# Mutating a minibinder against an Abi family protein

The target is an Abi family protein from Gammaproteobacteria.

Target sequence: MGYSRPWTSFSEQLELLKFRGMVVTDEAAALDYLQRVGYYRLSAYWYPFRKFEVVQDNKTGKLSTKAMDEFQPGTQFVDAVHLYLFDKQ

Starting minibinder, the first baseline: MSAEDRRLLRRFRAFVREFRERAARSAPSFSPNPPDDEFPNIDLPADEGLEFRRNMREVAKAALKILRSQ

This is the structural model for those sequences.
Amino acid sequence: MGYSRPWTSFSEQLELLKFRGMVVTDEAAALDYLQRVGYYRLSAYWYPFRKFEVVQDNKTGKLSTKAMDEFQPGTQFVDAVHLYLFDKQ
Amino acid sequence: MSAEDRRLLRRFRAFVREFRERAARSAPSFSPNPPDDEFPNIDLPADEGLEFRRNMREVAKAALKILRSQ
């Protein structure tokens, strides 16, 4: 069986963000932004607040950085929205 | 808004544009299967990558501070 990418609903996307540590105070507004803007576009604006670490390639010994699933504590959905709106001015 | 604030916000836009361009080369086309697919883990040399990501976060935090004061 090959690789697949199952569809996820906007509610599932929001729950995933909360599971990863994002603070969401206005869920209706957050769902609206996920629907209107899209998860991928918004993710660019919360990317700075993901935890990251250095990882080593076992084959080459090269070091690189990787963004982890978890957010820095206190990361808010609304902050990503604010950055998005600023970028579109 | 001060001249320093404007420079900071321009730096923020530059960081966001760079990461969107990198993500576009590797991102799936539609409803993503997060988190592995949202903003792809782009390989950067470790020392440069740590500094770049730290700076991006600090610039984003400073930009939010300006935006919240409005």

All structures and outcomes here are computed predictions rather than measurements, and real binding may differ.

1. The first mutant combines E38→D and R57→V. In the binder's loop, E38 forms salt bridges with target R20 and R50; in helix 2, R57 lies against target P48, F52 and Q72. With both mutations in place, predicted binding is about the same, and the baseline stays. D38 keeps both bridges while V57 reaches only P48, suggesting that the arginine's other contacts matter little here.

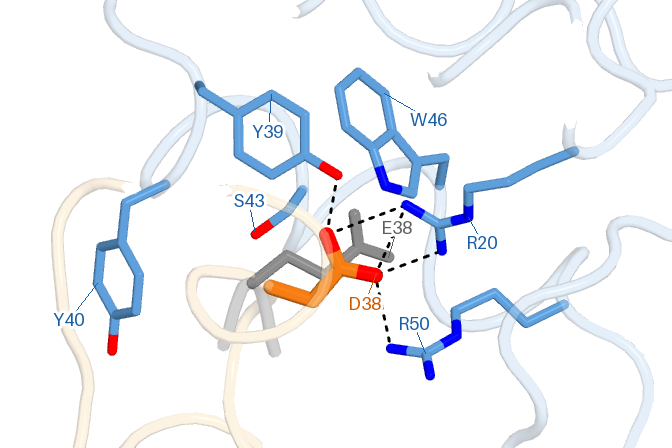
E38→D near target R20, Y39 and R50, with the old side chain gray, the new orange and target residues blue. Each close-up shows one of several predicted models, with close polar atoms joined by dashes; the description keeps to bonds found in a majority of the models.

2. Next come F19→R, F39→R, A46→I and A63→R. The original residues touch target Y47, A44, L63 and, faintly, L83, respectively. The predicted consequence is weaker binding, and the baseline stays. The mutant cannot be placed reliably on the target, so contacts offer no explanation.

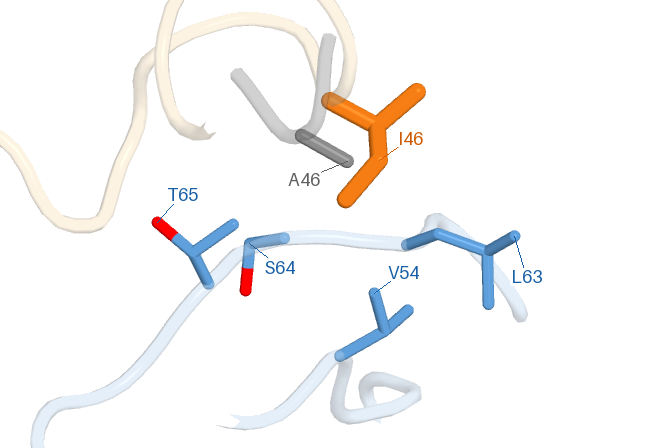
A46→I beside target V54, L63, S64 and T65.

3. D36→G and F39→P alter the loop, where D36 has no lasting contact and F39 rests on target A44. Predicted binding improves, and this mutant becomes the baseline. P39 lies against target Y39, while binder F19 takes over A44. Flexible glycine and rigid proline may together favor a better-fitting turn.

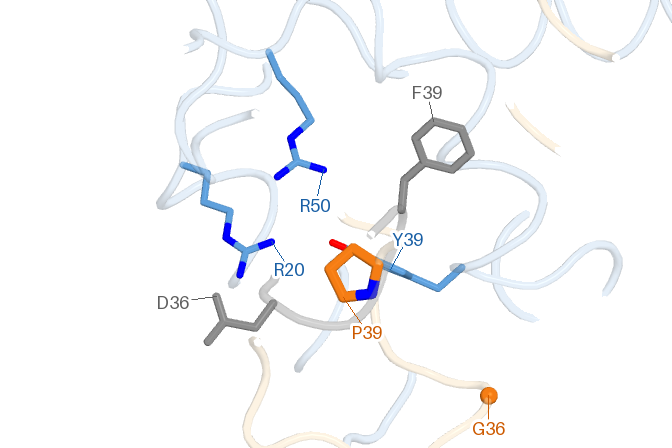
F39→P and D36→G near target R20, Y39 and R50, with the old binder overlaid on the new pose.

4. F30→I and P40→I also fall in the loop. F30 has no regular partner; P40 touches target Y40 and S43 and makes a backbone hydrogen bond to R50. Compared with the baseline, modelled binding is far better, and both mutations are kept. I30 meets target G2, Y3 and Y40, while I40 contacts Y40 and A44 and adds a backbone bond to S43. Binder P34 joins in, so a hydrophobic cluster around the two tyrosines probably explains the gain.

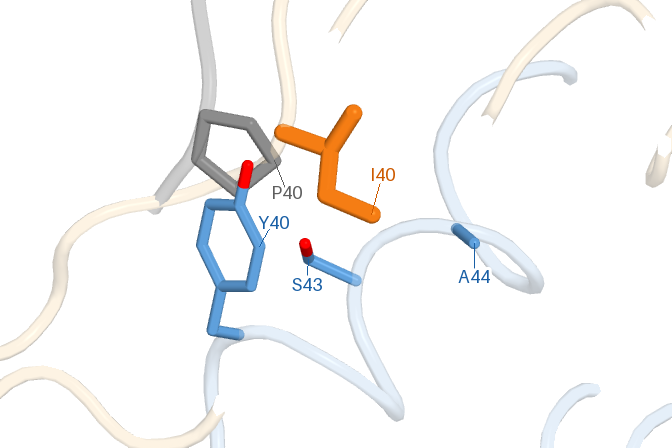
P40→I beside target Y40, S43 and A44.

5. This mutant carries S31→Y, D37→Y, E38→I and I42→S. S31 and E38 hydrogen-bond to target Y3 and S4, respectively, D37 pairs with target R5 and R20, and I42 touches target Y47. In prediction, it looks like a large step backward and is dropped. Y37 merely leans on R5, Y31 loses contact and S42 only grazes Y47. New nonpolar contacts from I38 apparently cannot repay these losses.

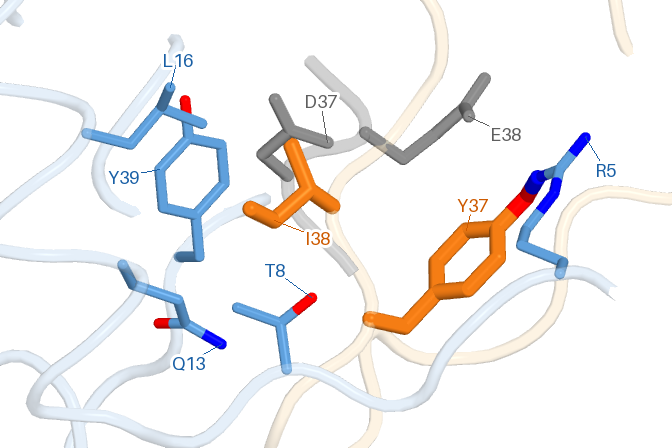
D37→Y and E38→I near target R5, Q13, L16 and Y39, with the old binder overlaid on the new pose.

6. G49→R and A60→L lie in helix 2, where G49 skims target T65 and A60 sits against target P48 and F49. Once they are introduced, the predicted interaction weakens sharply, and neither is kept. R49 finds no stable partner. L60 reaches target Y45, F49 and L83, but the binder shifts and loses loop contacts with target Y3 and W7, perhaps because the added bulk displaces it.

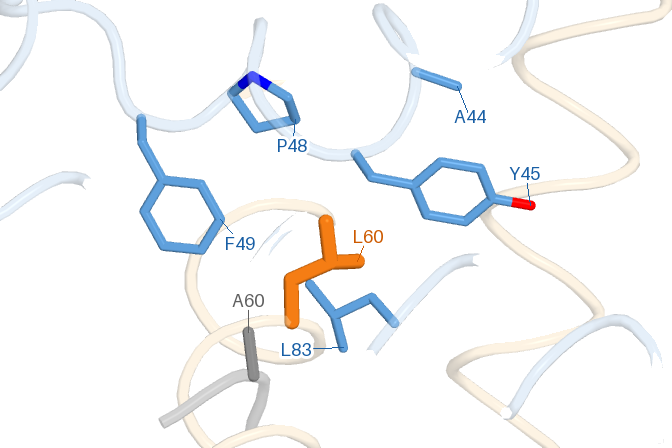
A60→L among target Y45, P48, F49 and L83.

7. G36→D, E38→L, G49→S and A63→M come together. G36 and E38 hydrogen-bond to target Q13 and S4, respectively; G49 and A63 make only glancing contacts. With these in place, binding is expected to be weaker than for the baseline, which stands. M63 reaches target F86, but both loop positions lose their bonds and the binder moves. The loop may depend on glycine's freedom at position 36.

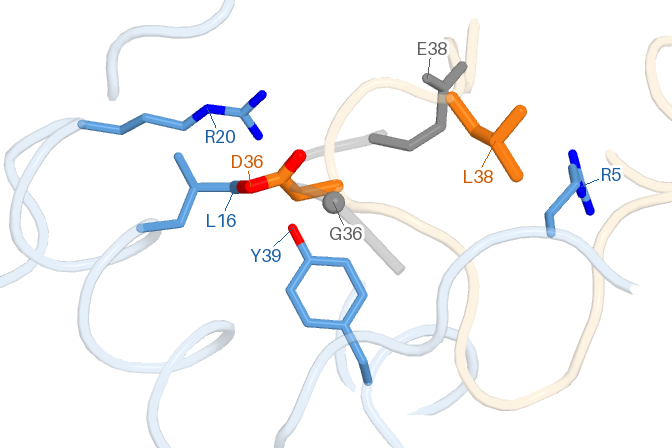
G36→D and E38→L near target R5, R20 and Y39, with the old binder overlaid on the new pose.

8. F19→I changes a helix 1 residue touching target A44 and Y47, and S29→V a loop residue brushing target G2. The computed result is improved binding, and both carry forward. I19 keeps only Y47, and V29 has no steady partner. Binder R13 gains a salt bridge with target D87, so the benefit may be indirect.

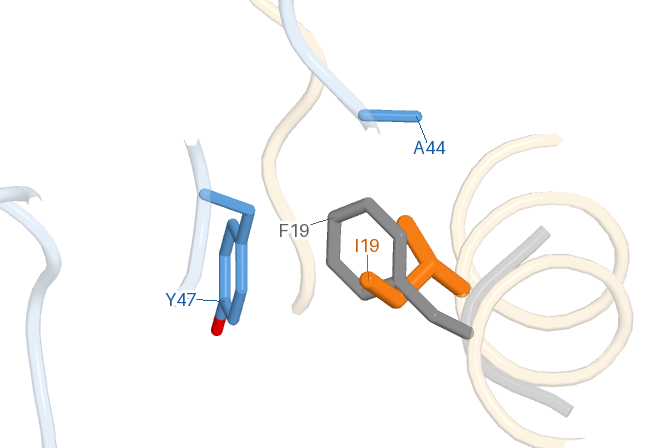
F19→I beside target A44 and Y47.

9. S31→D and D37→S move a negative charge along the loop. The S31 backbone bonds to target Y3, while D37 engages target R5, T8 and R20. Predicted binding worsens, and the baseline remains. D31 makes no lasting contact, and S37 scarcely reaches R20. Losing the aspartate's network is the likely cost, even though binder E38 picks up a bridge to R20.

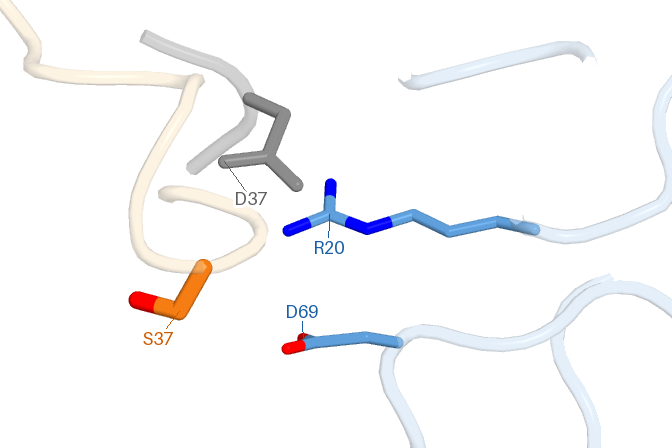
D37→S near target R20 and D69, with the old binder overlaid on the new pose.

10. The mutations are S26→N, D37→P, I40→M and R53→K. S26 grazes target M1, D37 bridges target R5 and R20, I40 lies on target Y40, S43 and A44, and R53 contacts target R50 and F52. Against the baseline, modelled binding is worse, and the mutant is discarded. M40 preserves most contacts and K53 keeps F52. P37 has neither a charge nor a backbone NH, making its lost polar bonds a plausible cause.

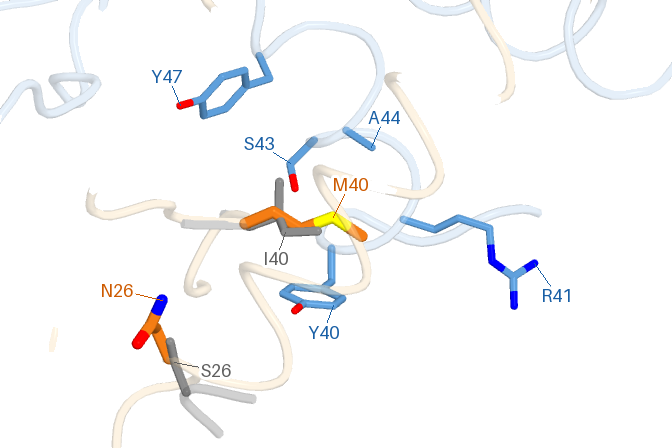
I40→M and S26→N, with target Y40, S43, A44 and Y47.

11. This mutant combines L9→R, V29→D, S31→D and D43→E. In helix 1, L9 rests on target F86; in the loop, S31 bonds to target Y3, while V29 and D43 lack regular partners. It looks like an improvement in prediction and becomes the baseline. R9 keeps F86 and bonds to the backbone of target Q89, D31 touches Y3, E43 reaches target S64, and D29 stays free. Longer reach at positions 9 and 43 may help, though neither is tested alone.

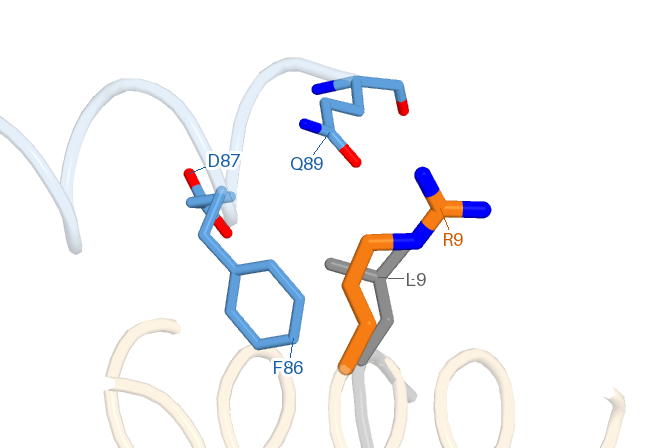
L9→R beside target F86, D87 and Q89.

12. I19→L and I42→L change the branching of two side chains that touch target Y47. Once they are introduced, the computed interaction weakens, so the isoleucines stay. Both leucines still touch Y47, and L19 adds target A44. Binder A46 loses target V54, but the contacts do not clearly explain the result.

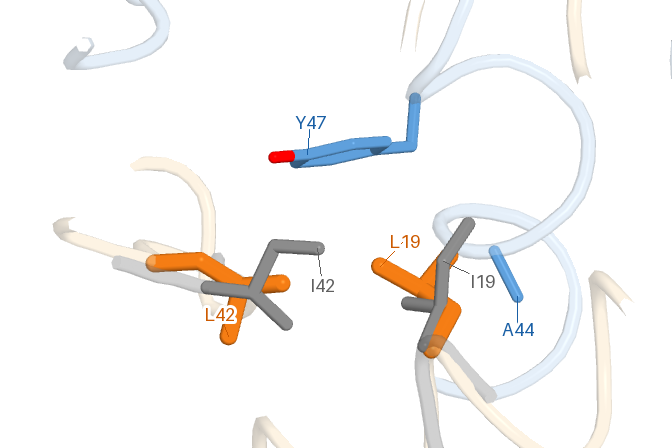
I42→L and I19→L beside target A44 and Y47.

13. L8→A trims a helix 1 residue that skims target F86, and I40→P replaces one seated on target Y40, S43 and A44. With both in place, predicted binding is far weaker, and the baseline holds. A8 has no lasting contact, P40 loses the backbone bonds to target S43 and R50, and three loop residues release target Y3. Proline's constrained backbone probably unseats the loop.

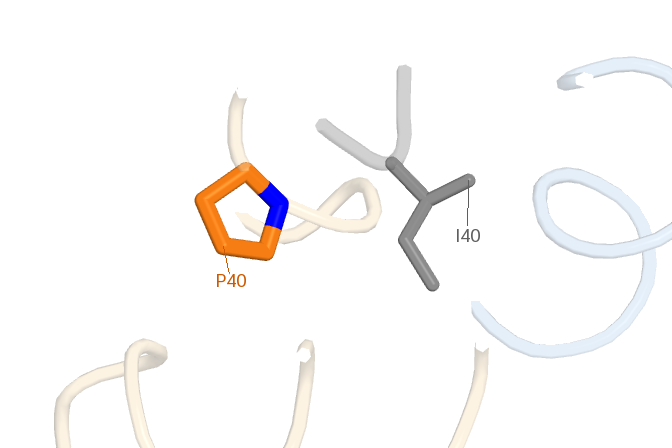
I40→P, with the old binder overlaid on the new pose and no target residue near enough to draw.

14. L8→A now accompanies D37→E. L8 brushes target F86, and D37 bonds to target R5, T8 and R20. The expected consequence is much weaker binding, and neither is kept. A8 again lacks a partner, and E37 only grazes target R20 and D69. The site seems to need aspartate's length as well as its charge, although L8→A, present in two large losses, may contribute.

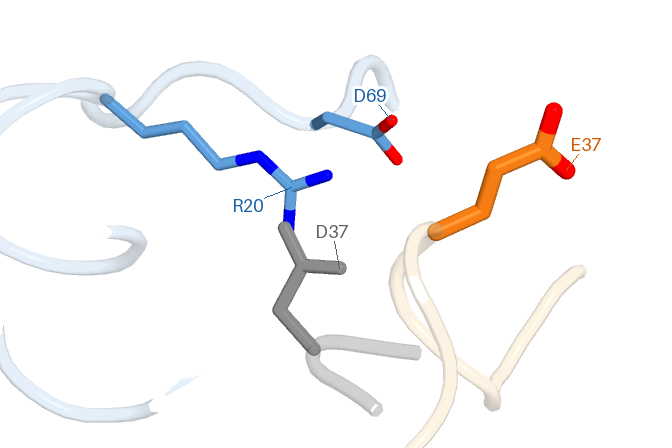
D37→E near target R20 and D69, with the old binder overlaid on the new pose.

15. F12→Y adds a hydroxyl to a helix 1 ring lying among target Y45, L83 and F86; N33→I changes a loop residue that skims target V37 and G38. Predicted binding worsens greatly, and the baseline stays. Y12 keeps its neighbors and adds target D87, I33 has no steady contact, and binder I30 loses target Y40. Burying a hydroxyl could be costly, but these modest changes leave the large loss unexplained.

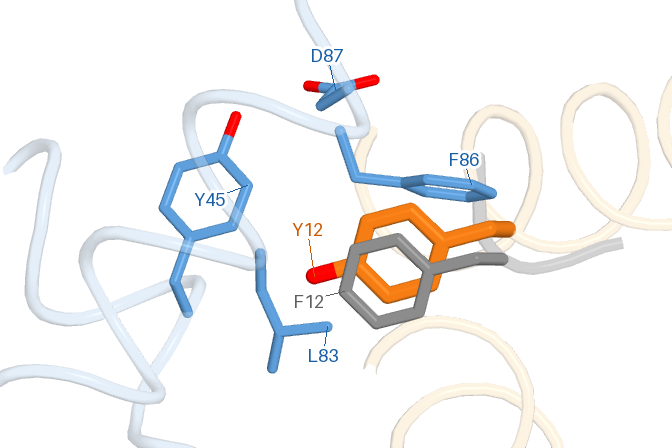
F12→Y among target Y45, L83, F86 and D87.

16. D31→F and P39→D alter the loop, where D31 touches target Y3 and P39 lies against target Y39 and R50. Set against the baseline, modelled binding is far worse, and the mutant is dropped. D39 gains salt bridges with target R20 and R50, yet F31 and I30 lose Y3, and backbone bonds to target R5 and T8 break. The loop's overall fit apparently outweighs added charge pairs.

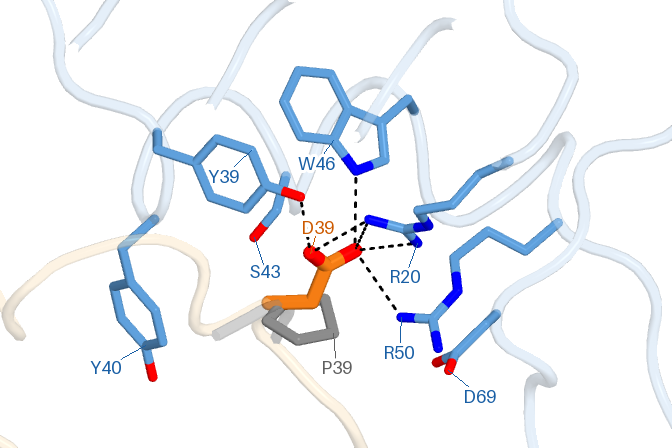
P39→D among target R20, Y39, W46 and R50.

The best design is mutant 11, predicted to bind far better than the start, with a confidently modelled interface.

Final sequence: MSAEDRRLRRRFRAFVREIRERAARSAPDIDPNPPGDEPINIELPADEGLEFRRNMREVAKAALKILRSQ

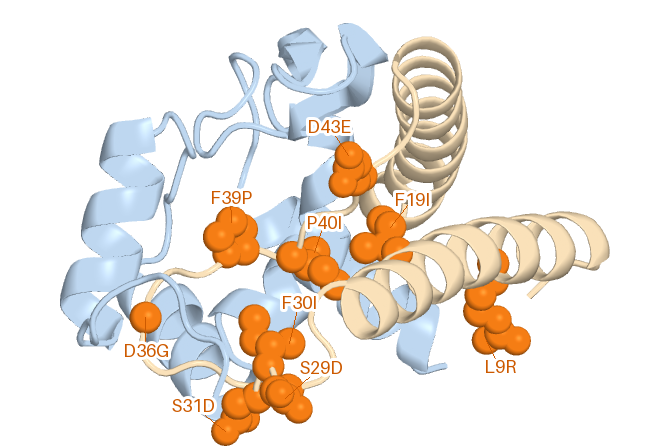
The final complex, with the target pale blue, the binder pale orange and side chains that differ from the start as orange spheres.

The predictions favor a closely fitted binder loop, although grouped mutations make each assignment an inference. Nonpolar I30, P34, P35 and I40 cover the surface around target Y3 and Y40. Aspartate at binder position 37 pairs with target R5 and R20, flanked by G36 and P39, which probably shape the turn. Isoleucines at 19 and 42 suit target Y47.

On the helices, the favored design places phenylalanine at 12 against target Y45, L83 and F86, arginines at 9 and 13 near target Q89 and D87, and a small residue at 60 beside target F49. The predictions argue against replacing D37, putting proline at 40, adding bulk at 60, or gaining salt bridges at the expense of the loop's packing and backbone hydrogen bonds.